Designing a minibinder against UPF0102 protein AA931_03390

The surface that this binder covered was mostly the exposed edge of a β-strand, together with the loops at its ends and a nearby helix. It belonged to our target, the UPF0102 protein AA931_03390 from Bacillota.

Target sequence: MSKGAYYEEAACQYLTARGLVLLERNYRTQGGEIDLVMRDGATLVFVEVKFRSTLTYGHPLEAVSPVKQRRLKRTALFYLAQTNCCYDAVRFDVLGITKMGQTMKFLWVKGAFE

Starting binder, 68 residues: RRRRRRRRRNMTEEEALEFLKERGVDINVYEENGGKFLDVVITRGKELSEDDLEFIYDFVDKYAESLQ

Modelled complex:
Amino acid sequence: MSKGAYYEEAACQYLTARGLVLLERNYRTQGGEIDLVMRDGATLVFVEVKFRSTLTYGHPLEAVSPVKQRRLKRTALFYLAQTNCCYDAVRFDVLGITKMGQTMKFLWVKGAFE
Amino acid sequence: RRRRRRRRRNMTEEEALEFLKERGVDINVYEENGGKFLDVVITRGKELSEDDLEFIYDFVDKYAESLQ
């Protein structure tokens, strides 16, 4: 199992333990992909998972560039077009996972961009 | 006349955690299966400036290091 798959699984377990329901994993289109598609109550949540094996100062939650944000939004629109479910809101979250020796750090930013 | 004044102390870790919690940053530490986990949830990510996020990130990293 690749490190990316391992940490995406850890992200899924982290978020489900906190009340989110997994809908889709690694949703892909020709124009992009979304790591996790989840539901938080009536809110549809698209999650970008980032993993870092060491601490990196000066790299806060801005890791999702405007280009990537546009790609994620377009991919999310394709997801919405394929589903007939009604959601009250859409949200884009970022979950950063950092391993620091024997400590795992989870940094969850709800509504990182709109 | 003038008493010995206690100078205002630098913010303790507990005071910083409460300060951050008031601003929508919830920081929790827990242990599971012999491992330590640092759980940080930011509920209003788009409302924080880049300087705010850098402060939070730096504090969180230092706090995590103190747990080792």
């Amino acid at each position: 199992m690749s490190k990316g798959a391992y940490y995406e699984e850890a992200a899924c377990q982290y978020l489900t333990a906190r009340g989110l329901v997994l809908l889709e994993r690694n949703y892909r289109t020709q124009g992009g992909e979304i790591d996790l598609v989840m539901r938080d109550g009536a809110t549809l949540v698209f999650v970008e998972v980032k993993f870092r094996s060491t601490l990196t100062y000066g790299h806060p939650l801005e890791a999702v560039s405007p280009v990537k944000q546009r790609r994620l939004k377009r991919t999310a629109l394709f997801y919405l077009a394929q589903t007939n479910c009604c959601y009250d809101a859409v949200r884009f979250d970022v979950l950063g996972i950092t391993k620091m020796g024997q400590t795992m750090k989870f940094l969850w930013v709800k509504g990182a961009f709109e | 006349r003038r008493r010995r004044r206690r100078r205002r102390r630098n913010m303790t870790e507990e005071e910083a955690l409460e300060f951050l919690k008031e601003r929508g940053v919830d920081i929790n530490v827990y242990e599971e299966n012999g491992g330590k986990f640092l759980d940080v949830v930011i509920t209003r990510g788009k409302e924080l400036s880049e300087d705010d996020l850098e402060f939070i990130y730096d504090f969180v990293d230092k706090y995590a290091e103190s747990l080792q």

The binder's second strand, from Lys36 to Ile42, paired through backbone hydrogen bonds with the target's strand from Met104 to Lys110. Its second helix lay against the target's Met100, Lys105 and Leu107. Every structure and binding effect here was computed, and none was measured. In each trial, a script edited the best design so far, which we call the parent.

Trial 1. Ala64 to Leu changed a small residue in the binder's second helix that rested against the target's Met100. The variant was predicted to bind worse. It had no reliable placement on the target, so its contacts were unknown, but leucine may have been too bulky for the space. We kept the parent.

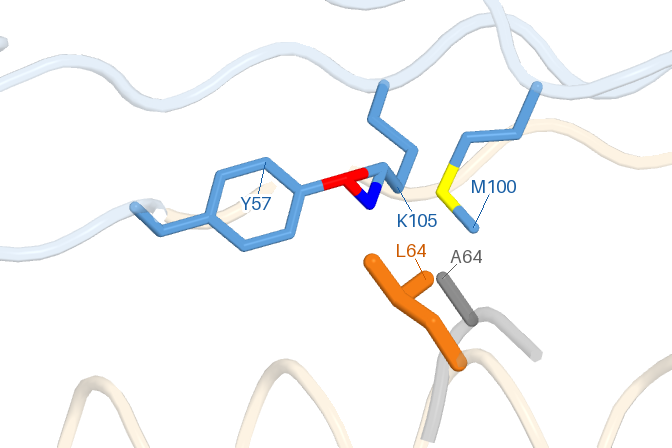
Ala64 to Leu, with the old side chain in gray, the new one in orange, and the target's Tyr57, Met100 and Lys105 in blue. Each close-up shows one of several predicted models, with close polar atoms joined by dashes; the text goes by what most predictions agree on, which may be fewer bonds.

Trial 2. Lys36 to Ala shortened a binder strand residue whose backbone hydrogen-bonded to the target's Met104. Predicted binding was weaker, and the edit was dropped. That backbone bond survived, although the binder's Gln68 lost its hydrogen bond to the target's Thr103. The local contacts did not explain the result; perhaps alanine's low preference for strands played a part.

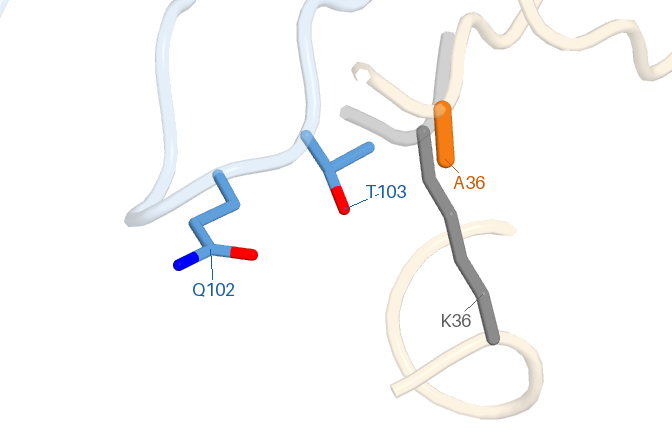
Lys36 to Ala beside the target's Gln102 and Thr103.

Trial 3. The binder's Asp39 formed a salt bridge with the target's Arg18, and both touched and hydrogen-bonded to its Tyr14. Changing Asp39 to Leu gave a predicted loss, so aspartate stayed. The complex could not be modelled with confidence. Leucine offers neither a charge nor a side-chain hydrogen bond, which probably left those two polar target residues without their partner.

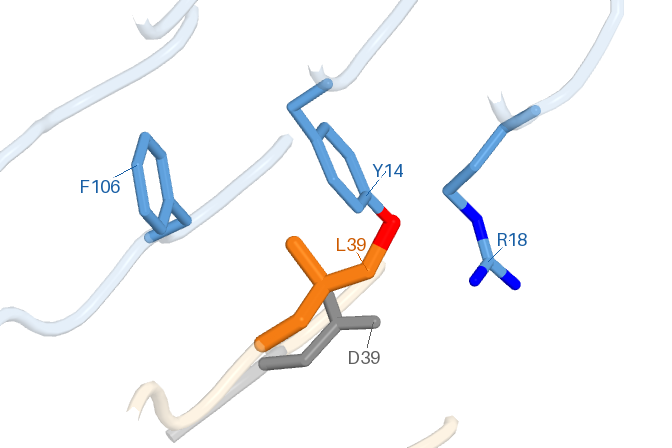
Asp39 to Leu with the target's Tyr14, Arg18 and Phe106.

Trial 4. Tyr57 to Phe removed the hydroxyl from a binder helix residue that leaned on the target's Leu107. Predicted binding was about the same, and the parent stood. Phenylalanine still met Leu107 and also reached the target's His59 and Pro60. The ring apparently did the useful packing, with little need for the hydroxyl.

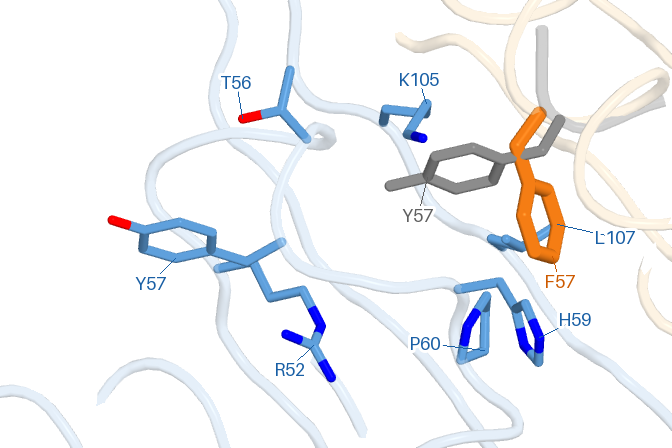
Tyr57 to Phe on the binder, near the target's His59, Pro60 and Leu107.

Trial 5. Four binder edits came together: Val40 to Phe, Lys46 to Leu, Tyr57 to Asn and Glu65 to Trp. Val40 had paired with the target's Phe106 and Trp108 and, like Tyr57, touched its Leu107. Lys46 had bonded to the target's Gly111 backbone and Glu114 side chain, while Glu65 grazed its Met100. This design was expected to be a far weaker binder and was discarded. No dependable pose emerged. Crowding in the strand, a missing salt bridge or the loss of a ring could each have contributed.

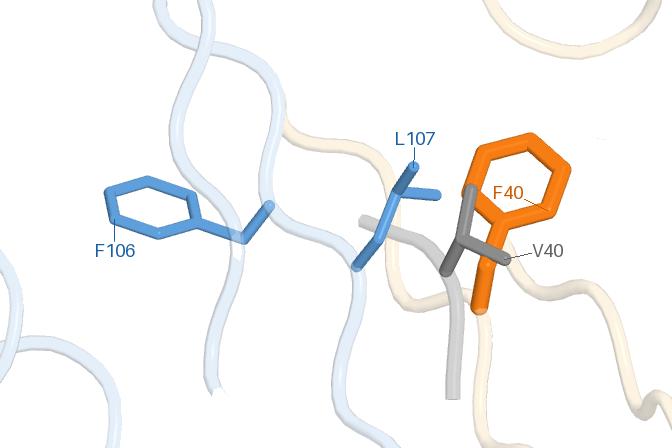
Val40 to Phe next to the target's Phe106 and Leu107.

Trial 6. The edits were Tyr30 to Thr, Val41 to Leu, Tyr57 to Trp and Asp58 to Leu. On the target, Tyr30 had hydrogen-bonded to Arg18, Val41 had lain against Trp108 and Lys110, and Tyr57 against Leu107; Asp58 had no lasting partner. The combination was predicted to bind worse and went no further. Its position was uncertain. Threonine was probably too short to reach Arg18, but no single edit could be blamed.

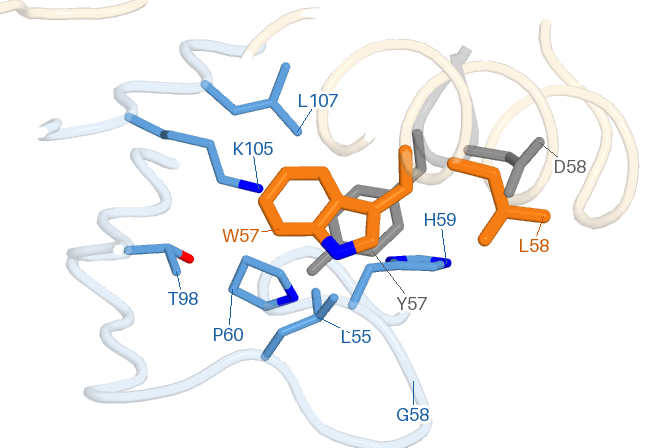
The binder's Tyr57 to Trp and Asp58 to Leu, near the target's His59, Pro60, Lys105 and Leu107.

Trial 7. Phe37 to Tyr added a hydroxyl to a binder strand residue nestled against the target's Met104 and Phe106. Predicted binding hardly changed, and the edit was not adopted. Tyrosine met the same two residues, suggesting that the hydroxyl was tolerated but had nothing to add.

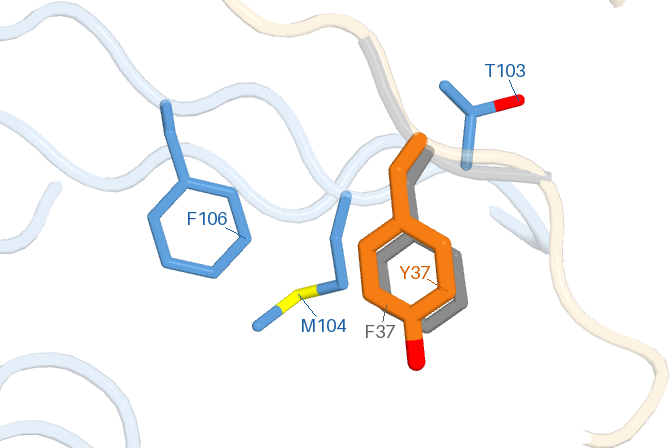
Phe37 to Tyr with the target's Thr103, Met104 and Phe106.

Trial 8. Here the binder received Lys36 to Ser, Val40 to Tyr, Leu53 to Tyr and Tyr57 to Asp. Lys36 and Val40 had been part of the strand pairing, Val40 and Tyr57 had covered the target's Leu107, and Leu53 had touched its Leu61. The result was a large predicted loss, leaving the parent in place. No convincing complex was found. A bulky ring at 40 and a charge at 57 may both have suited the nonpolar patch poorly, though neither was tested alone.

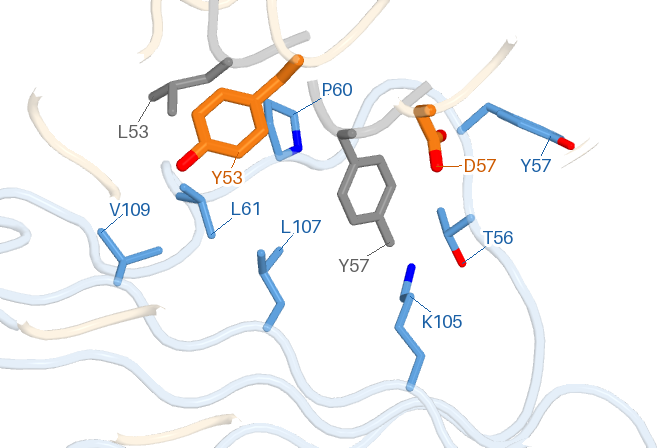
The binder's Tyr57 to Asp and Leu53 to Tyr, laid onto the parent's pose, near the target's Pro60, Leu61, Leu107 and Val109.

Trial 9. Tyr30 to Pro, Arg44 to Leu, Lys46 to Arg and Val60 to Ile were made at once. These binder residues had, respectively, hydrogen-bonded to the target's Arg18, brushed its Lys110, engaged its Gly111 and Glu114, and rested on its Lys105. Predicted binding was much weaker, and all four were dropped. The model could not place the binder reliably. Proline lacks a backbone NH and may have disrupted the binder's first strand, although the other edits could also have mattered.

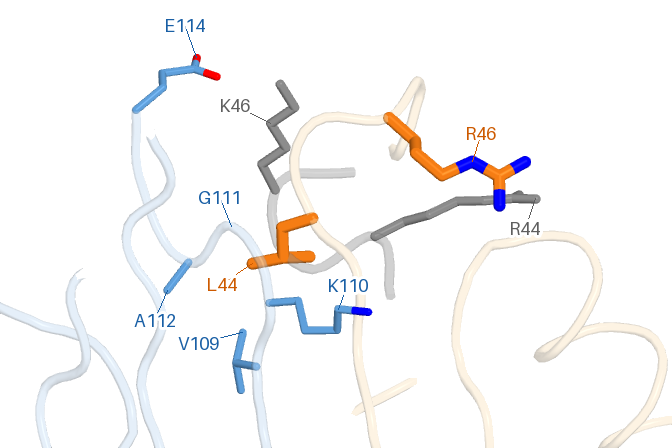
Arg44 to Leu and Lys46 to Arg near the target's Lys110, Gly111 and Glu114.

Trial 10. Arg44 to His altered a binder loop residue that only skimmed the target's Lys110. The variant was predicted to bind about as well as the parent, which we retained. Histidine made the same glancing contact, so this side chain probably contributed little.

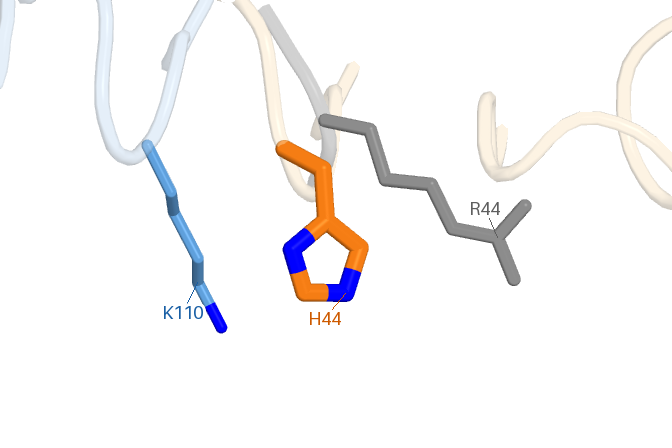
Arg44 to His beside the target's Lys110.

Trial 11. Asp39 to Glu lengthened the binder's acid facing the target's Tyr14 and Arg18. There was no clear predicted gain or loss, and aspartate remained. Glutamate preserved the interactions with both, although the binder's Gly45, Lys46 and Gln68 lost hydrogen bonds elsewhere. Set beside trial 3, this suggested that the carboxylate mattered more than its exact reach.

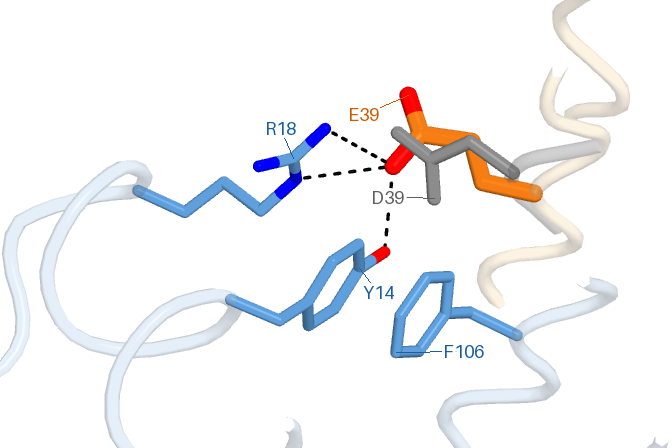
Asp39 to Glu with the target's Tyr14, Arg18 and Phe106.

Trial 12. The binder's Leu38 made backbone bonds to the target's Met104 and Phe106 and lay along its Lys105. With Leu38 to Glu, the design was expected to be a weaker binder, and it was set aside. It yielded no trustworthy pose. An acid beside a lysine can look attractive, but this site probably needed nonpolar packing against the lysine's carbon chain.

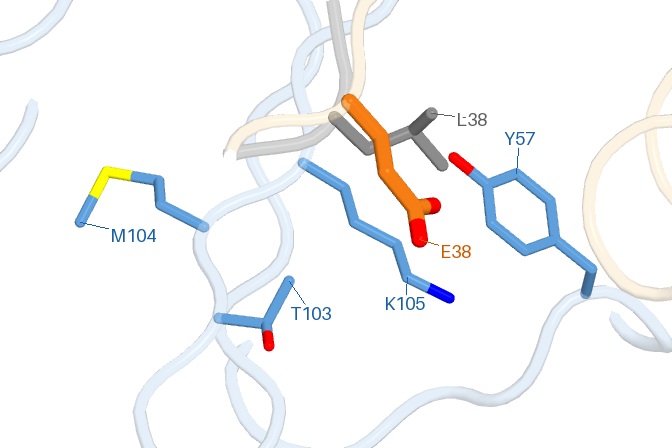
Leu38 to Glu on the binder, near the target's Tyr57, Met104 and Lys105.

Trial 13. Phe37 to Ile replaced the binder's ring against the target's Met104 and Phe106 with a branched aliphatic side chain. This variant was predicted to bind far better and became the parent. Isoleucine kept both contacts. Next door, the binder's Lys36 gained a backbone bond to the target's Gln102 and packed against its Thr103, while Gln68 lost its bond to Thr103. Being β-branched, isoleucine favors strands, and it may have extended the pairing in a way that neither aromatic residue did.

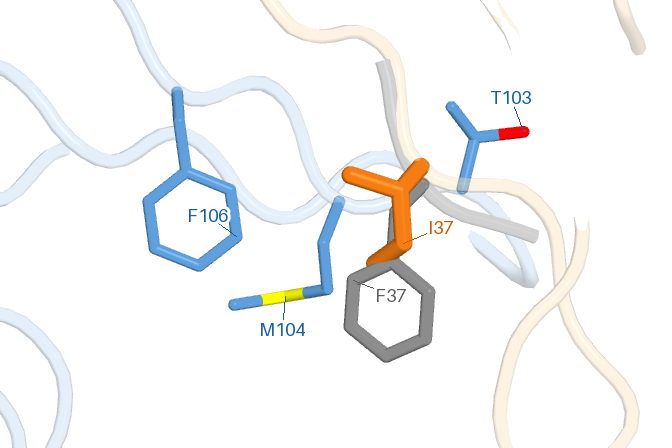
Phe37 to Ile with the target's Thr103, Met104 and Phe106.

Trial 14. Val60 to Thr exchanged a methyl for a hydroxyl where the binder's helix pressed on the target's Lys105. Predicted binding was stronger, and the edit was carried forward. Threonine kept the packing and added a hydrogen bond to Lys105. The binder's Asp61 gained contact with the target's Met100, while its Lys36, Ile42 and Ala64 each lost a packing contact. The likely advantage was a valine-like shape that could also satisfy the lysine's polar tip.

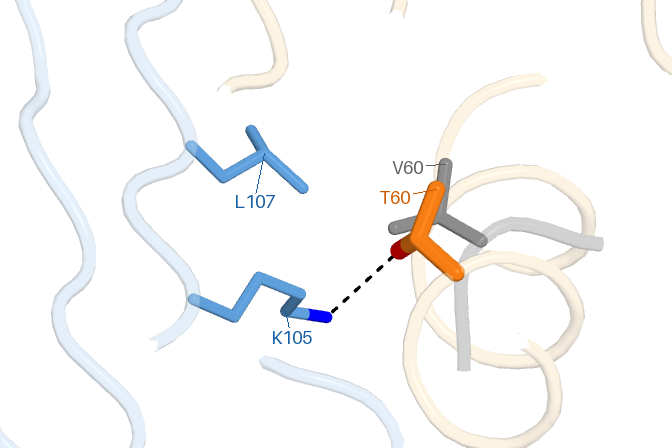
Val60 to Thr beside the target's Lys105 and Leu107.

Trial 15. Asp58 to Glu lengthened a binder helix residue with no consistent partner on the target. Predicted binding stayed roughly level, so the parent was unchanged. Glutamate found no steady partner either, presumably because this position lay outside the interface.

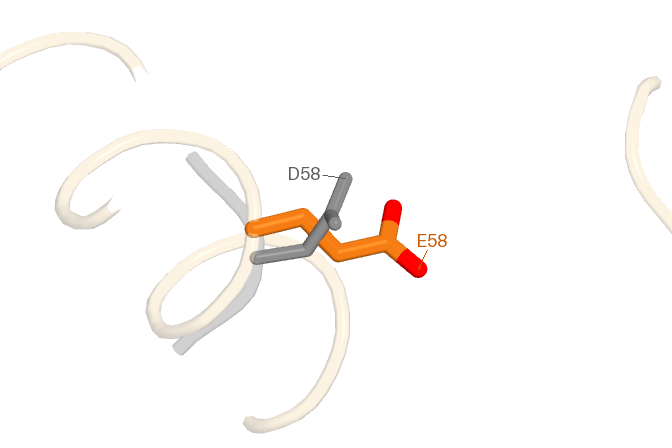
Asp58 to Glu, with no target residue close enough to be drawn.

Trial 16. The binder took Gly35 to Ile, Gly45 to Pro, Asp52 to Glu and Glu65 to Lys. Gly35 had grazed the target's Gln102, Gly45 had made a backbone bond to its Lys110, Asp52 had no regular contact, and Glu65 had rested on its Met100. Together they brought a predicted gain, and all four were kept. Pro45 traded the backbone bond for packing on the target's Val109 and Lys110. Ile35 lightly touched the target's Gln102 and Met104, Lys65 only brushed Met100, and Glu52 remained free. The binder's Ile42 and Ala64 regained their packing, Tyr57 shifted from the target's Leu61 to Pro60, and Lys46 lost its backbone bond. A stiffer loop or a steadier strand may have helped, but the credit could not be divided.

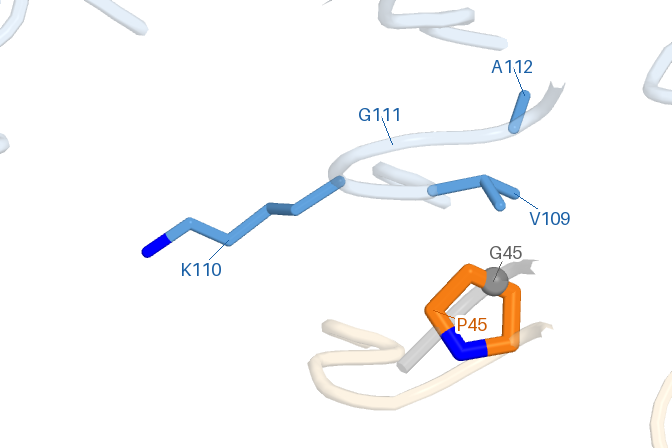
Gly45 to Pro near the target's Val109, Lys110, Gly111 and Ala112.

The design from trial 16 was the best overall, combining its four edits with Phe37 to Ile and Val60 to Thr. Its interface was modelled confidently, and it was expected to be a far stronger binder than the starting design.

Final binder: RRRRRRRRRNMTEEEALEFLKERGVDINVYEENGIKILDVVITRPKELSEDELEFIYDFTDKYAKSLQ

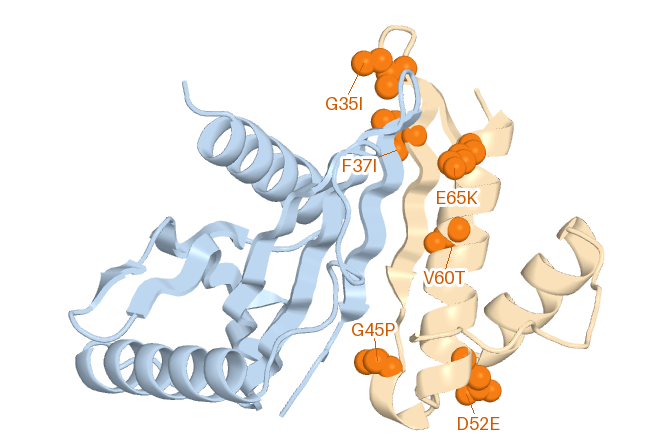
The final complex, with the target in pale blue, the binder in pale orange and the side chains that differ from the start as orange spheres.

For this target, the predictions favored a binder strand, positions 36 to 42, paired with the target from Gln102 to Lys110. Along it, they preferred isoleucine to an aromatic ring at 37, leucine to an acid at 38, and either acid at 39, facing the target's Tyr14 and Arg18. On the binder's helix, they favored threonine at 60 for the target's Lys105 and a small residue at 64 beside its Met100, and accepted tyrosine or phenylalanine at 57 over its Leu107. The binder's Lys46 and Asp61 held salt bridges to the target's Glu114 and Lys105, while positions 44 and 58 tolerated the single edits tried.

The predictions argued against alanine at 36, a charge at 38, loss of the acid at 39 and added bulk at 64. Rings at 40 and the removal of Tyr30 also accompanied predicted losses, but only alongside other edits, so those warnings were less certain.